# Nanobody design against a helical face of a bacterial glyoxalase

The site on this bacterial glyoxalase posed a mixed chemical problem. Its main helix exposed small and bulky nonpolar side chains right beside acidic and basic ones, so a nanobody had to cover greasy surface without burying charges unpartnered.

Target sequence: MGISESANRPTVTPRIITDDPAGVADFLRRVLGAEGEAVGDRPVELRLGDSLVLVSDGGGVHTTTPAFLLVQVEDTDAAFARAVEAGATAEESPTDMPWGDRRATVRDKWGNTWQLTTSRS

Starting nanobody: QVQLQESGGGLVQAGGSLRLSCKASGIIVSSYLLTWYRQAPGKERELVALITPSGIIVTVDSVKGRFTISRDNVQNTVYLEMNNLKPEDTAVYYCNATTGGGTDNYWGQGTQVTVSS

Co-folded model of the target and the binder:
Amino acid sequence: MGISESANRPTVTPRIITDDPAGVADFLRRVLGAEGEAVGDRPVELRLGDSLVLVSDGGGVHTTTPAFLLVQVEDTDAAFARAVEAGATAEESPTDMPWGDRRATVRDKWGNTWQLTTSRS
Amino acid sequence: QVQLQESGGGLVQAGGSLRLSCKASGIIVSSYLLTWYRQAPGKERELVALITPSGIIVTVDSVKGRFTISRDNVQNTVYLEMNNLKPEDTAVYYCNATTGGGTDNYWGQGTQVTVSS
Repeated sequence: MGISESANRPTVTPRIITDDPAGVADFLRRVLGAEGEAVGDRPVELRLGDSLVLVSDGGGVHTTTPAFLLVQVEDTDAAFARAVEAGATAEESPTDMPWGDRRATVRDKWGNTWQLTTSRS
Repeated sequence: QVQLQESGGGLVQAGGSLRLSCKASGIIVSSYLLTWYRQAPGKERELVALITPSGIIVTVDSVKGRFTISRDNVQNTVYLEMNNLKPEDTAVYYCNATTGGGTDNYWGQGTQVTVSS
């Protein structure tokens, strides 16, 4: 099964088309705690909390398509630091937003933008 | 046994300068992600600046141009040079050392910086 058989499959699943699916998957695992392993030539299915992301090379049919994803994390500052250590470029350092969230933004070396947020209710 | 010890904090007038030091023992600072954090009264601890093992430096926007992180591998020490200090920089400053795999995570005890207007 390409998508988890557990309850509550997401209605929307982002797909990242990249020429380095293994690299992107490793970044997601190390920086965001994503879980999932490659199975053959299929898209890599990565679980991020209650959500899924698919990463693949597009199979010669789809062009590279970078993502812009907002990701809820437990500690924005720590996730930002891990992202930079993993080779991402800082685009927005961690800051308190007027609506109460803590937010940072990084761009990985494959062109994907990761907006990291922690809700502070 | 790993220890990180911050020093160099104190009371300074707005516009002044301080240099914080974090001397490490039990680890080699060049092998770690080194981060300065600060915590102001009533606020959460927040990242200020970092330097990676490969030497990539990030400084958060609120202090960019005023604060500079560096390390001295011979002295096994990481520094935070703080210039043009403002009252909002008042906080306890903490040194942190981690590995990318997350197996090591070390904190100092902090040093107080107080900036008077």

Numbering runs sequentially along each chain and follows no antibody scheme. All structures and outcomes were computed, not measured, with each change judged by how a structure predictor rated the interface.

At the start, the binder's Leu33, Leu50 and Val58 covered a patch formed by the target's Phe80, Ala81, Val84 and Ala90. The binder's framework supplied a salt bridge from Glu46 to target Arg102, and backbone hydrogen bonds from Leu47 to target Asp77 and from Asp61 to target Ser93. Each round made replacements in the working design, meaning the best binder so far.

## The nonpolar patch and its margins

Round 1 paired I56V with T98E and ranked far worse. In the binder, Ile56 of CDR2 had only grazed target Val84, and Thr98 of CDR3 had made no lasting contact. The variant could not be placed reliably on the target, a loss those sparse contacts did not explain.

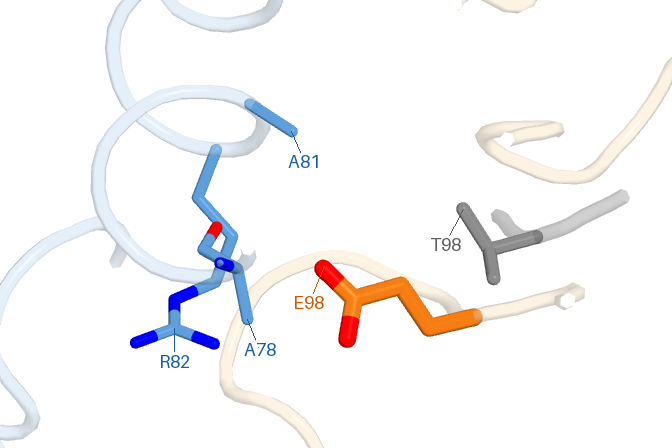
T98E near target Ala78, Ala81 and Arg82, with the old side chain gray, the new one orange and target residues blue. Each close-up shows one of several predicted models, with close polar atoms joined by dashes; only those that persist from model to model count as bonds in the text.

V58I and G100S, in round 2, made a much poorer predicted binder. Val58 had rested on the target's Phe80, Val84 and Ala90, while the backbone of Gly100 had hydrogen-bonded to target Glu85. No dependable complex emerged. Isoleucine may have overfilled a snug site, or serine may have restricted the loop.

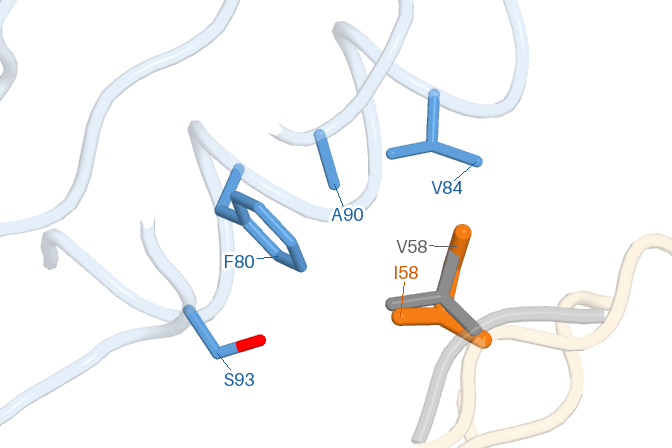
V58I with target Phe80, Val84, Ala90 and Ser93.

Round 3, P53Y with V58L, was expected to reduce affinity sharply. Pro53 had merely brushed target Glu85, and the variant's position was uncertain. Another larger side chain at 58 had fared badly, consistent with limited room, although the bulky tyrosine could equally have been responsible.

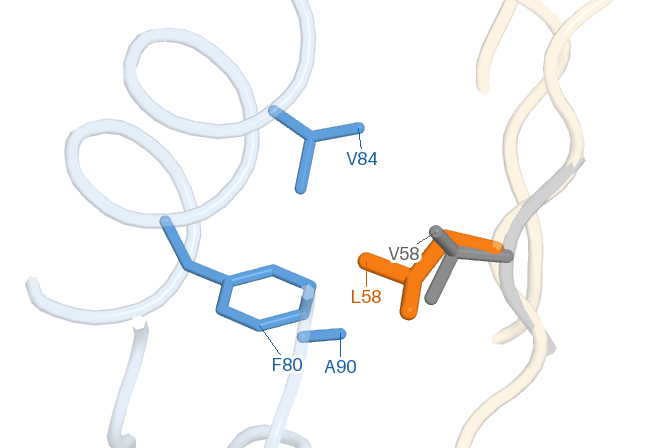
V58L overlaid on the earlier pose, beside target Phe80, Val84 and Ala90.

The round 4 replacements, L33I and P53G, ranked far worse. Leu33 of CDR1 had lain against target Ala81 and Glu85, and the variant found no settled placement. Isoleucine branches closer to the backbone and glycine removes proline's rigidity, so either could have altered the surface presented to the helix.

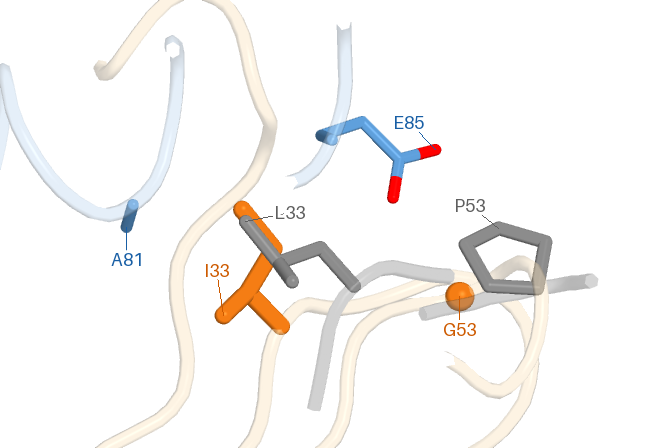
L33I and P53G near target Ala81 and Glu85.

## The loops around the helix

Round 5 combined I56L and G100I, giving a much poorer predicted binder. Neither Ile56's light touch on target Val84 nor Gly100's bond to target Glu85 could be followed in the unreliable model. A β-branched residue may have suited the CDR3 backbone poorly, but its effect was not separated from that of Leu56.

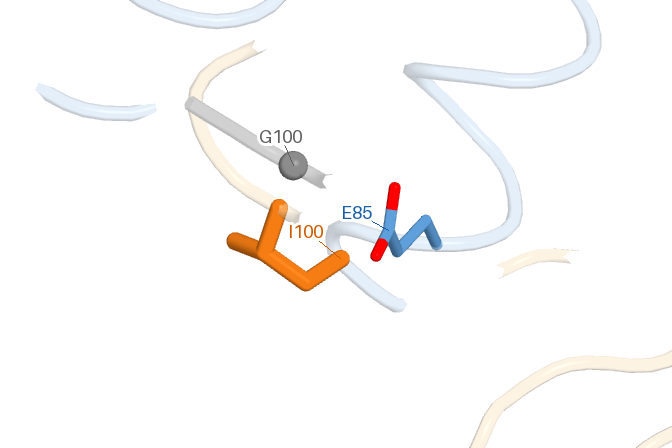
G100I overlaid on the earlier pose, beside target Glu85.

A large drop in affinity was expected from I28T and D104S in round 6. Neither binder residue had touched the target consistently, yet the prediction lost its defined binding mode. The contacts offered no explanation.

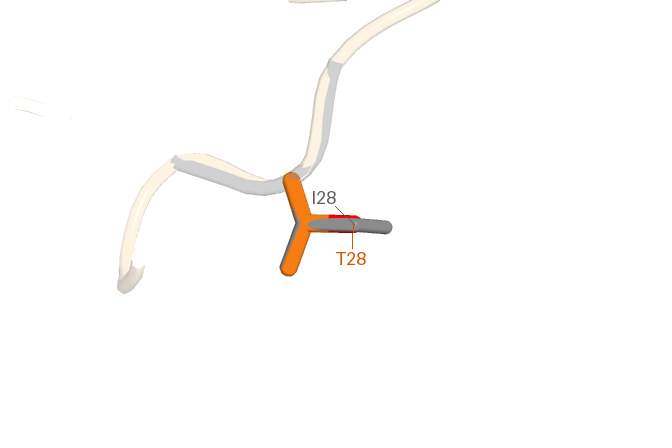
I28T overlaid on the earlier pose, with no target residue close enough to draw.

With T52K and I56W, round 7 ranked far below the working design. Thr52 had skimmed target Val84 and Glu85, and Ile56 had skimmed Val84. Lysine might in principle pair with the glutamate, but no credible complex formed, perhaps because the larger side chains crowded the end of the helix.

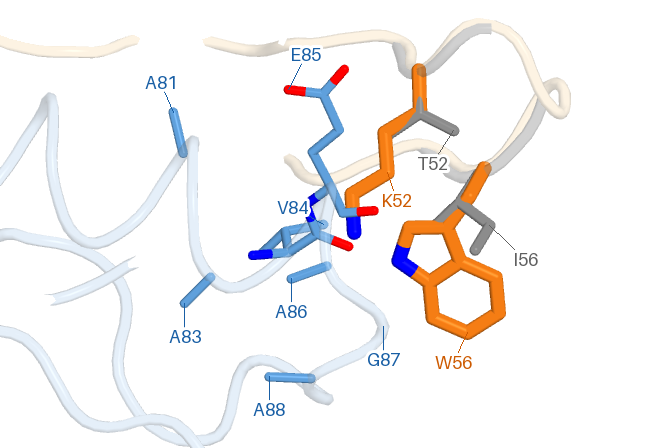
T52K and I56W overlaid on the earlier pose, near target Val84, Glu85 and Gly87.

## CDR3 and the neighbouring loops

Round 8 introduced L33V and G100L, and the result was a better predicted binder. Val33 kept the contact with target Ala81 but lost Glu85. Where Gly100 had bonded to Glu85, Leu100 made a backbone hydrogen bond to target Arg82 and leaned on both Arg82 and Glu85. These charged residues have nonpolar stems, which leucine could plausibly cover.

The binder also shifted. Its Tyr37 gained a hydrogen bond to target Asp77 and its Leu47 moved from Asp77 to Pro94, while the Glu46 salt bridge broke and Glu44 came near the like-charged target Asp96. The gain could not be assigned to one change, and both replacements entered the working design.

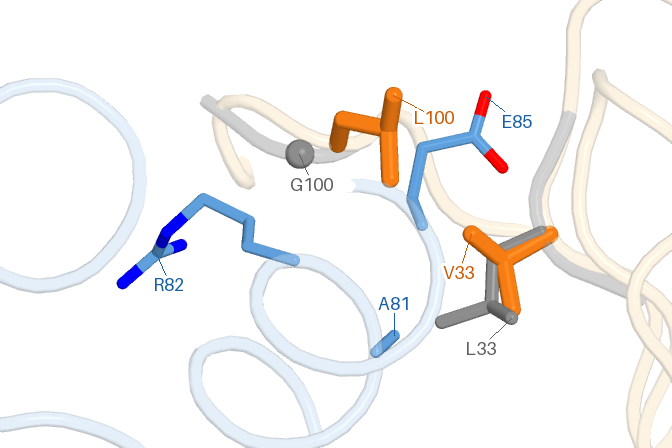
G100L and L33V with target Ala81, Arg82 and Glu85, the old binder overlaid on the new pose.

S54G and L100M ranked far worse in round 9. In the shifted complex, Ser54 had hydrogen-bonded to target Glu85 through both backbone and side chain. The variant had no trustworthy placement. Glycine removed the hydroxyl, and flexible methionine may have fitted the Arg82 and Glu85 stems less well than leucine.

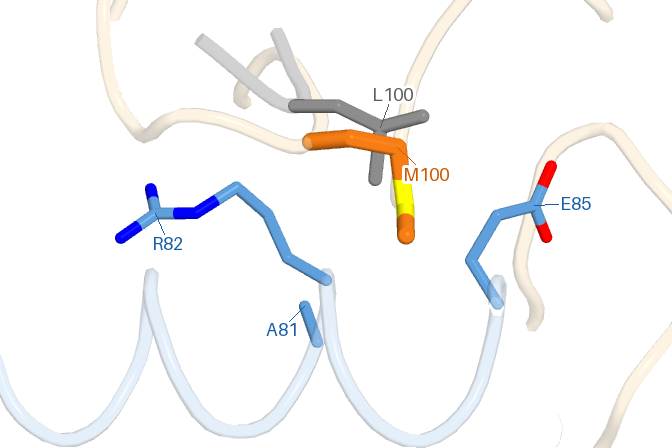
L100M overlaid on the earlier pose, beside target Ala81, Arg82 and Glu85.

Round 10, T52P with L100E, was expected to reduce affinity greatly, and its complex was poorly defined. Thr52 had by then been hydrogen-bonding to target Glu85, which proline could not do as a donor. Glutamate at 100 might have attracted target Arg82, but it also risked repulsion from Glu85.

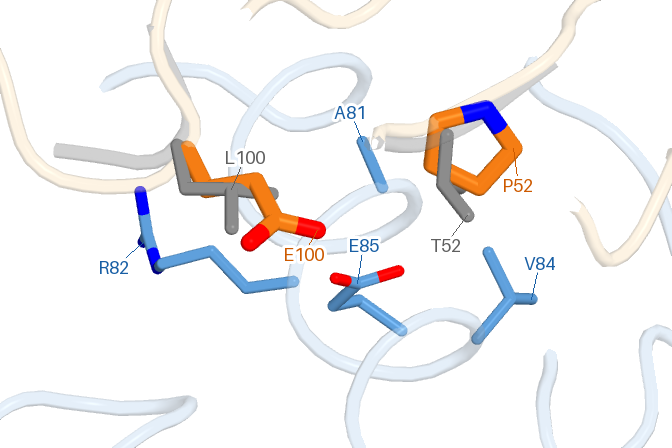
L100E and T52P overlaid on the earlier pose, near target Arg82, Val84 and Glu85.

In round 11, L50Y and P53R produced a much poorer predicted binder. Leu50 had sat against target Phe80, and Pro53 at the fringe of Glu85. No convincing arrangement was found. Tyrosine may have been too large for the patch, though the arginine's part remained unknown.

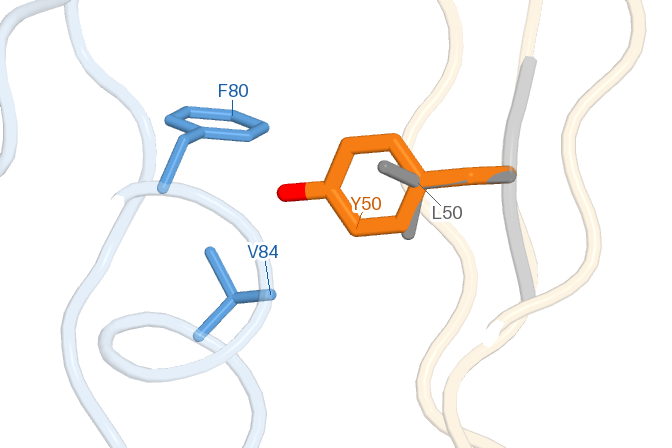
L50Y overlaid on the earlier pose, beside target Phe80 and Val84.

T52Y and L100D followed in round 12 and ranked far worse, again without a reliable complex. A bulky ring replaced the small threonine that had bonded to target Glu85, and a carboxylate replaced the leucine lying on that same acid. Crowding and charge repulsion were both plausible causes.

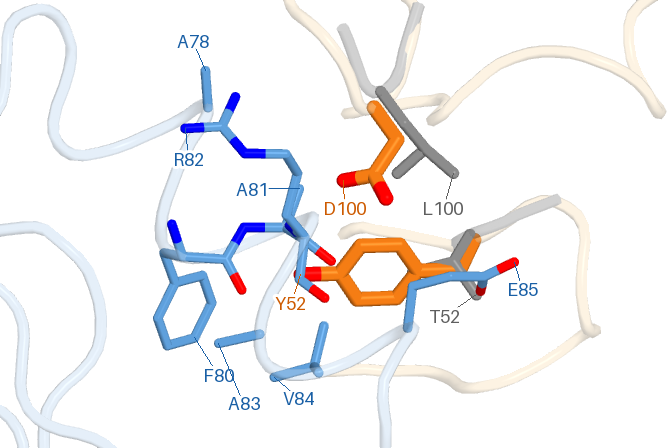
L100D and T52Y overlaid on the earlier pose, near target Ala81, Arg82, Val84 and Glu85.

Round 13 tried I56H and L100G, which were expected to reduce affinity substantially. Here the contacts could be read. His56 kept Ile56's contact with target Val84 and added a hydrogen bond to its backbone, while Thr52 and Pro53 gained packing on the helix. Gly100 retained the backbone bond to target Arg82 but lost leucine's side-chain contacts. That suggested the nonpolar cover mattered, although a cost from histidine could not be excluded.

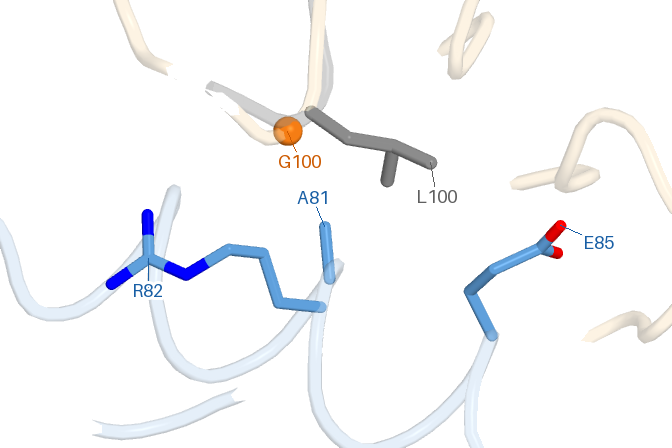
L100G with target Ala81, Arg82 and Glu85.

## CDR2 and CDR1 along the helix

The round 14 pair, P53T and S54R, ranked better. Unlike Pro53, Thr53 packed against target Glu85 and hydrogen-bonded to it through both backbone and side chain. Threonine offers an NH and a hydroxyl that proline lacks, and it appeared to take over from Ser54, since Arg54 held no steady contact.

The binder moved again, restoring Glu46's salt bridge to target Arg102 and returning Glu44 to target Arg120, away from Asp96. Val33 traded Ala81 for Glu85, and Tyr37 lost its bond to Asp77. Both replacements were carried forward, with their separate contributions unresolved.

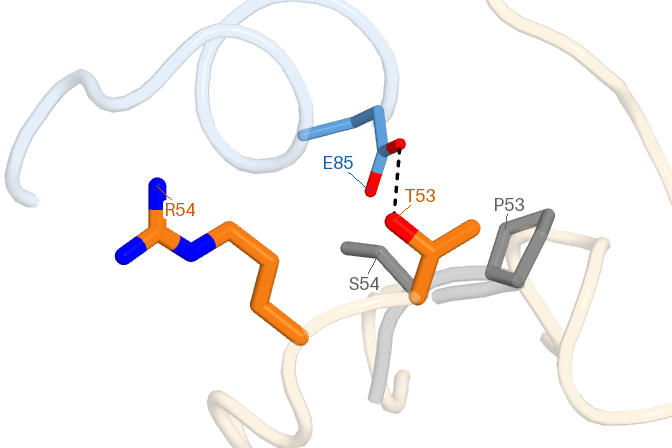
P53T and S54R with target Glu85.

Round 15 brought L50Y and V58H, a much poorer predicted binder. Leu50 and Val58 had together covered target Phe80, Ala81, Val84 and Ala90, and the variant could not be positioned with confidence. Larger, more polar rings probably fitted this patch badly, in line with the earlier rounds at both positions.

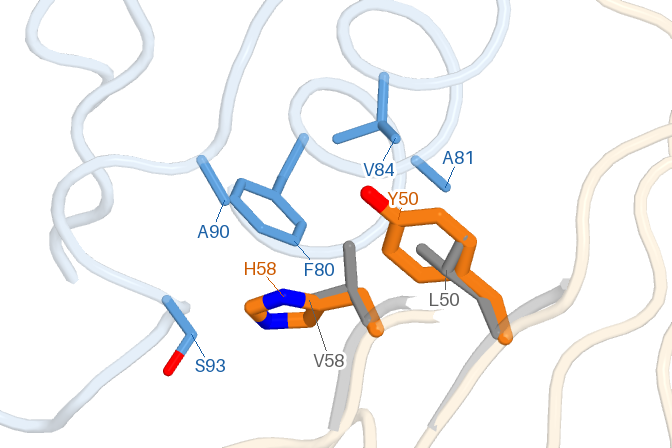
L50Y and V58H overlaid on the earlier pose, near target Phe80, Ala81, Val84 and Ala90.

V33L and T59N, in round 16, were expected to enhance affinity. The restored Leu33 reached both target Ala81 and Glu85, whereas valine had reached only Glu85. Position 59 made no lasting contact before or after. Binder Leu47 gained packing on target Phe80 and Pro94, and Asp61 recovered its backbone bond to target Ser93. Leucine's longer reach was a plausible cause, but an indirect effect of Asn59 remained possible. Both replacements were kept.

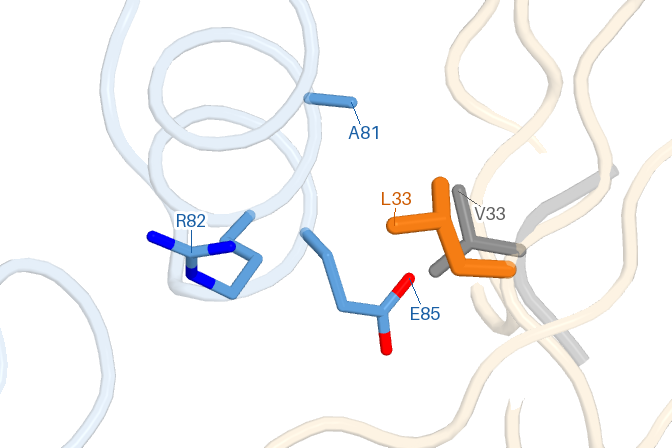
V33L with target Ala81, Arg82 and Glu85.

## The overall interface

The round 16 design was the best overall, ranking far better than the start with a confidently predicted interface. It carried P53T, S54R, T59N and G100L. In this model, Arg54 hydrogen-bonded to the backbone of target Glu85, and Leu100 touched target Arg30, Arg82, Glu85 and Ala86.

Final nanobody: QVQLQESGGGLVQAGGSLRLSCKASGIIVSSYLLTWYRQAPGKERELVALITTRGIIVNVDSVKGRFTISRDNVQNTVYLEMNNLKPEDTAVYYCNATTLGGTDNYWGQGTQVTVSS

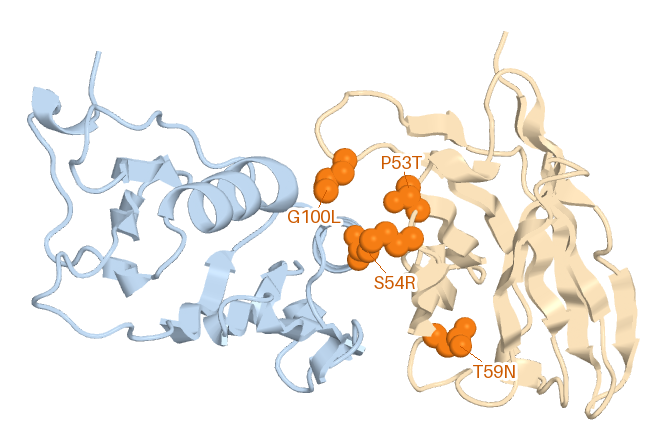
The final complex, with the target pale blue, the binder pale orange and side chains that differ from the start as orange spheres.

The predictions favored modest aliphatic side chains over the target's Phe80, Ala81, Val84 and Ala90, namely the binder's Leu33, Leu47, Leu50 and Val58. Around target Glu85 they favored small polar residues, with Thr52 packing and Thr53 donating hydrogen bonds. Leucine at 100 covered the stems of the charged residues, while the binder's Glu46 and the backbones of Leu47 and Asp61 anchored the framework.

The predictions disfavored variants with larger residues at 50, 52 or 58, acids at 100, or any tested replacement of Ile56. Even isoleucine and methionine at 100 appeared only in much poorer designs, so nonpolar character alone was no guarantee. Because every replacement came with a partner, these preferences remained inferences from pairs.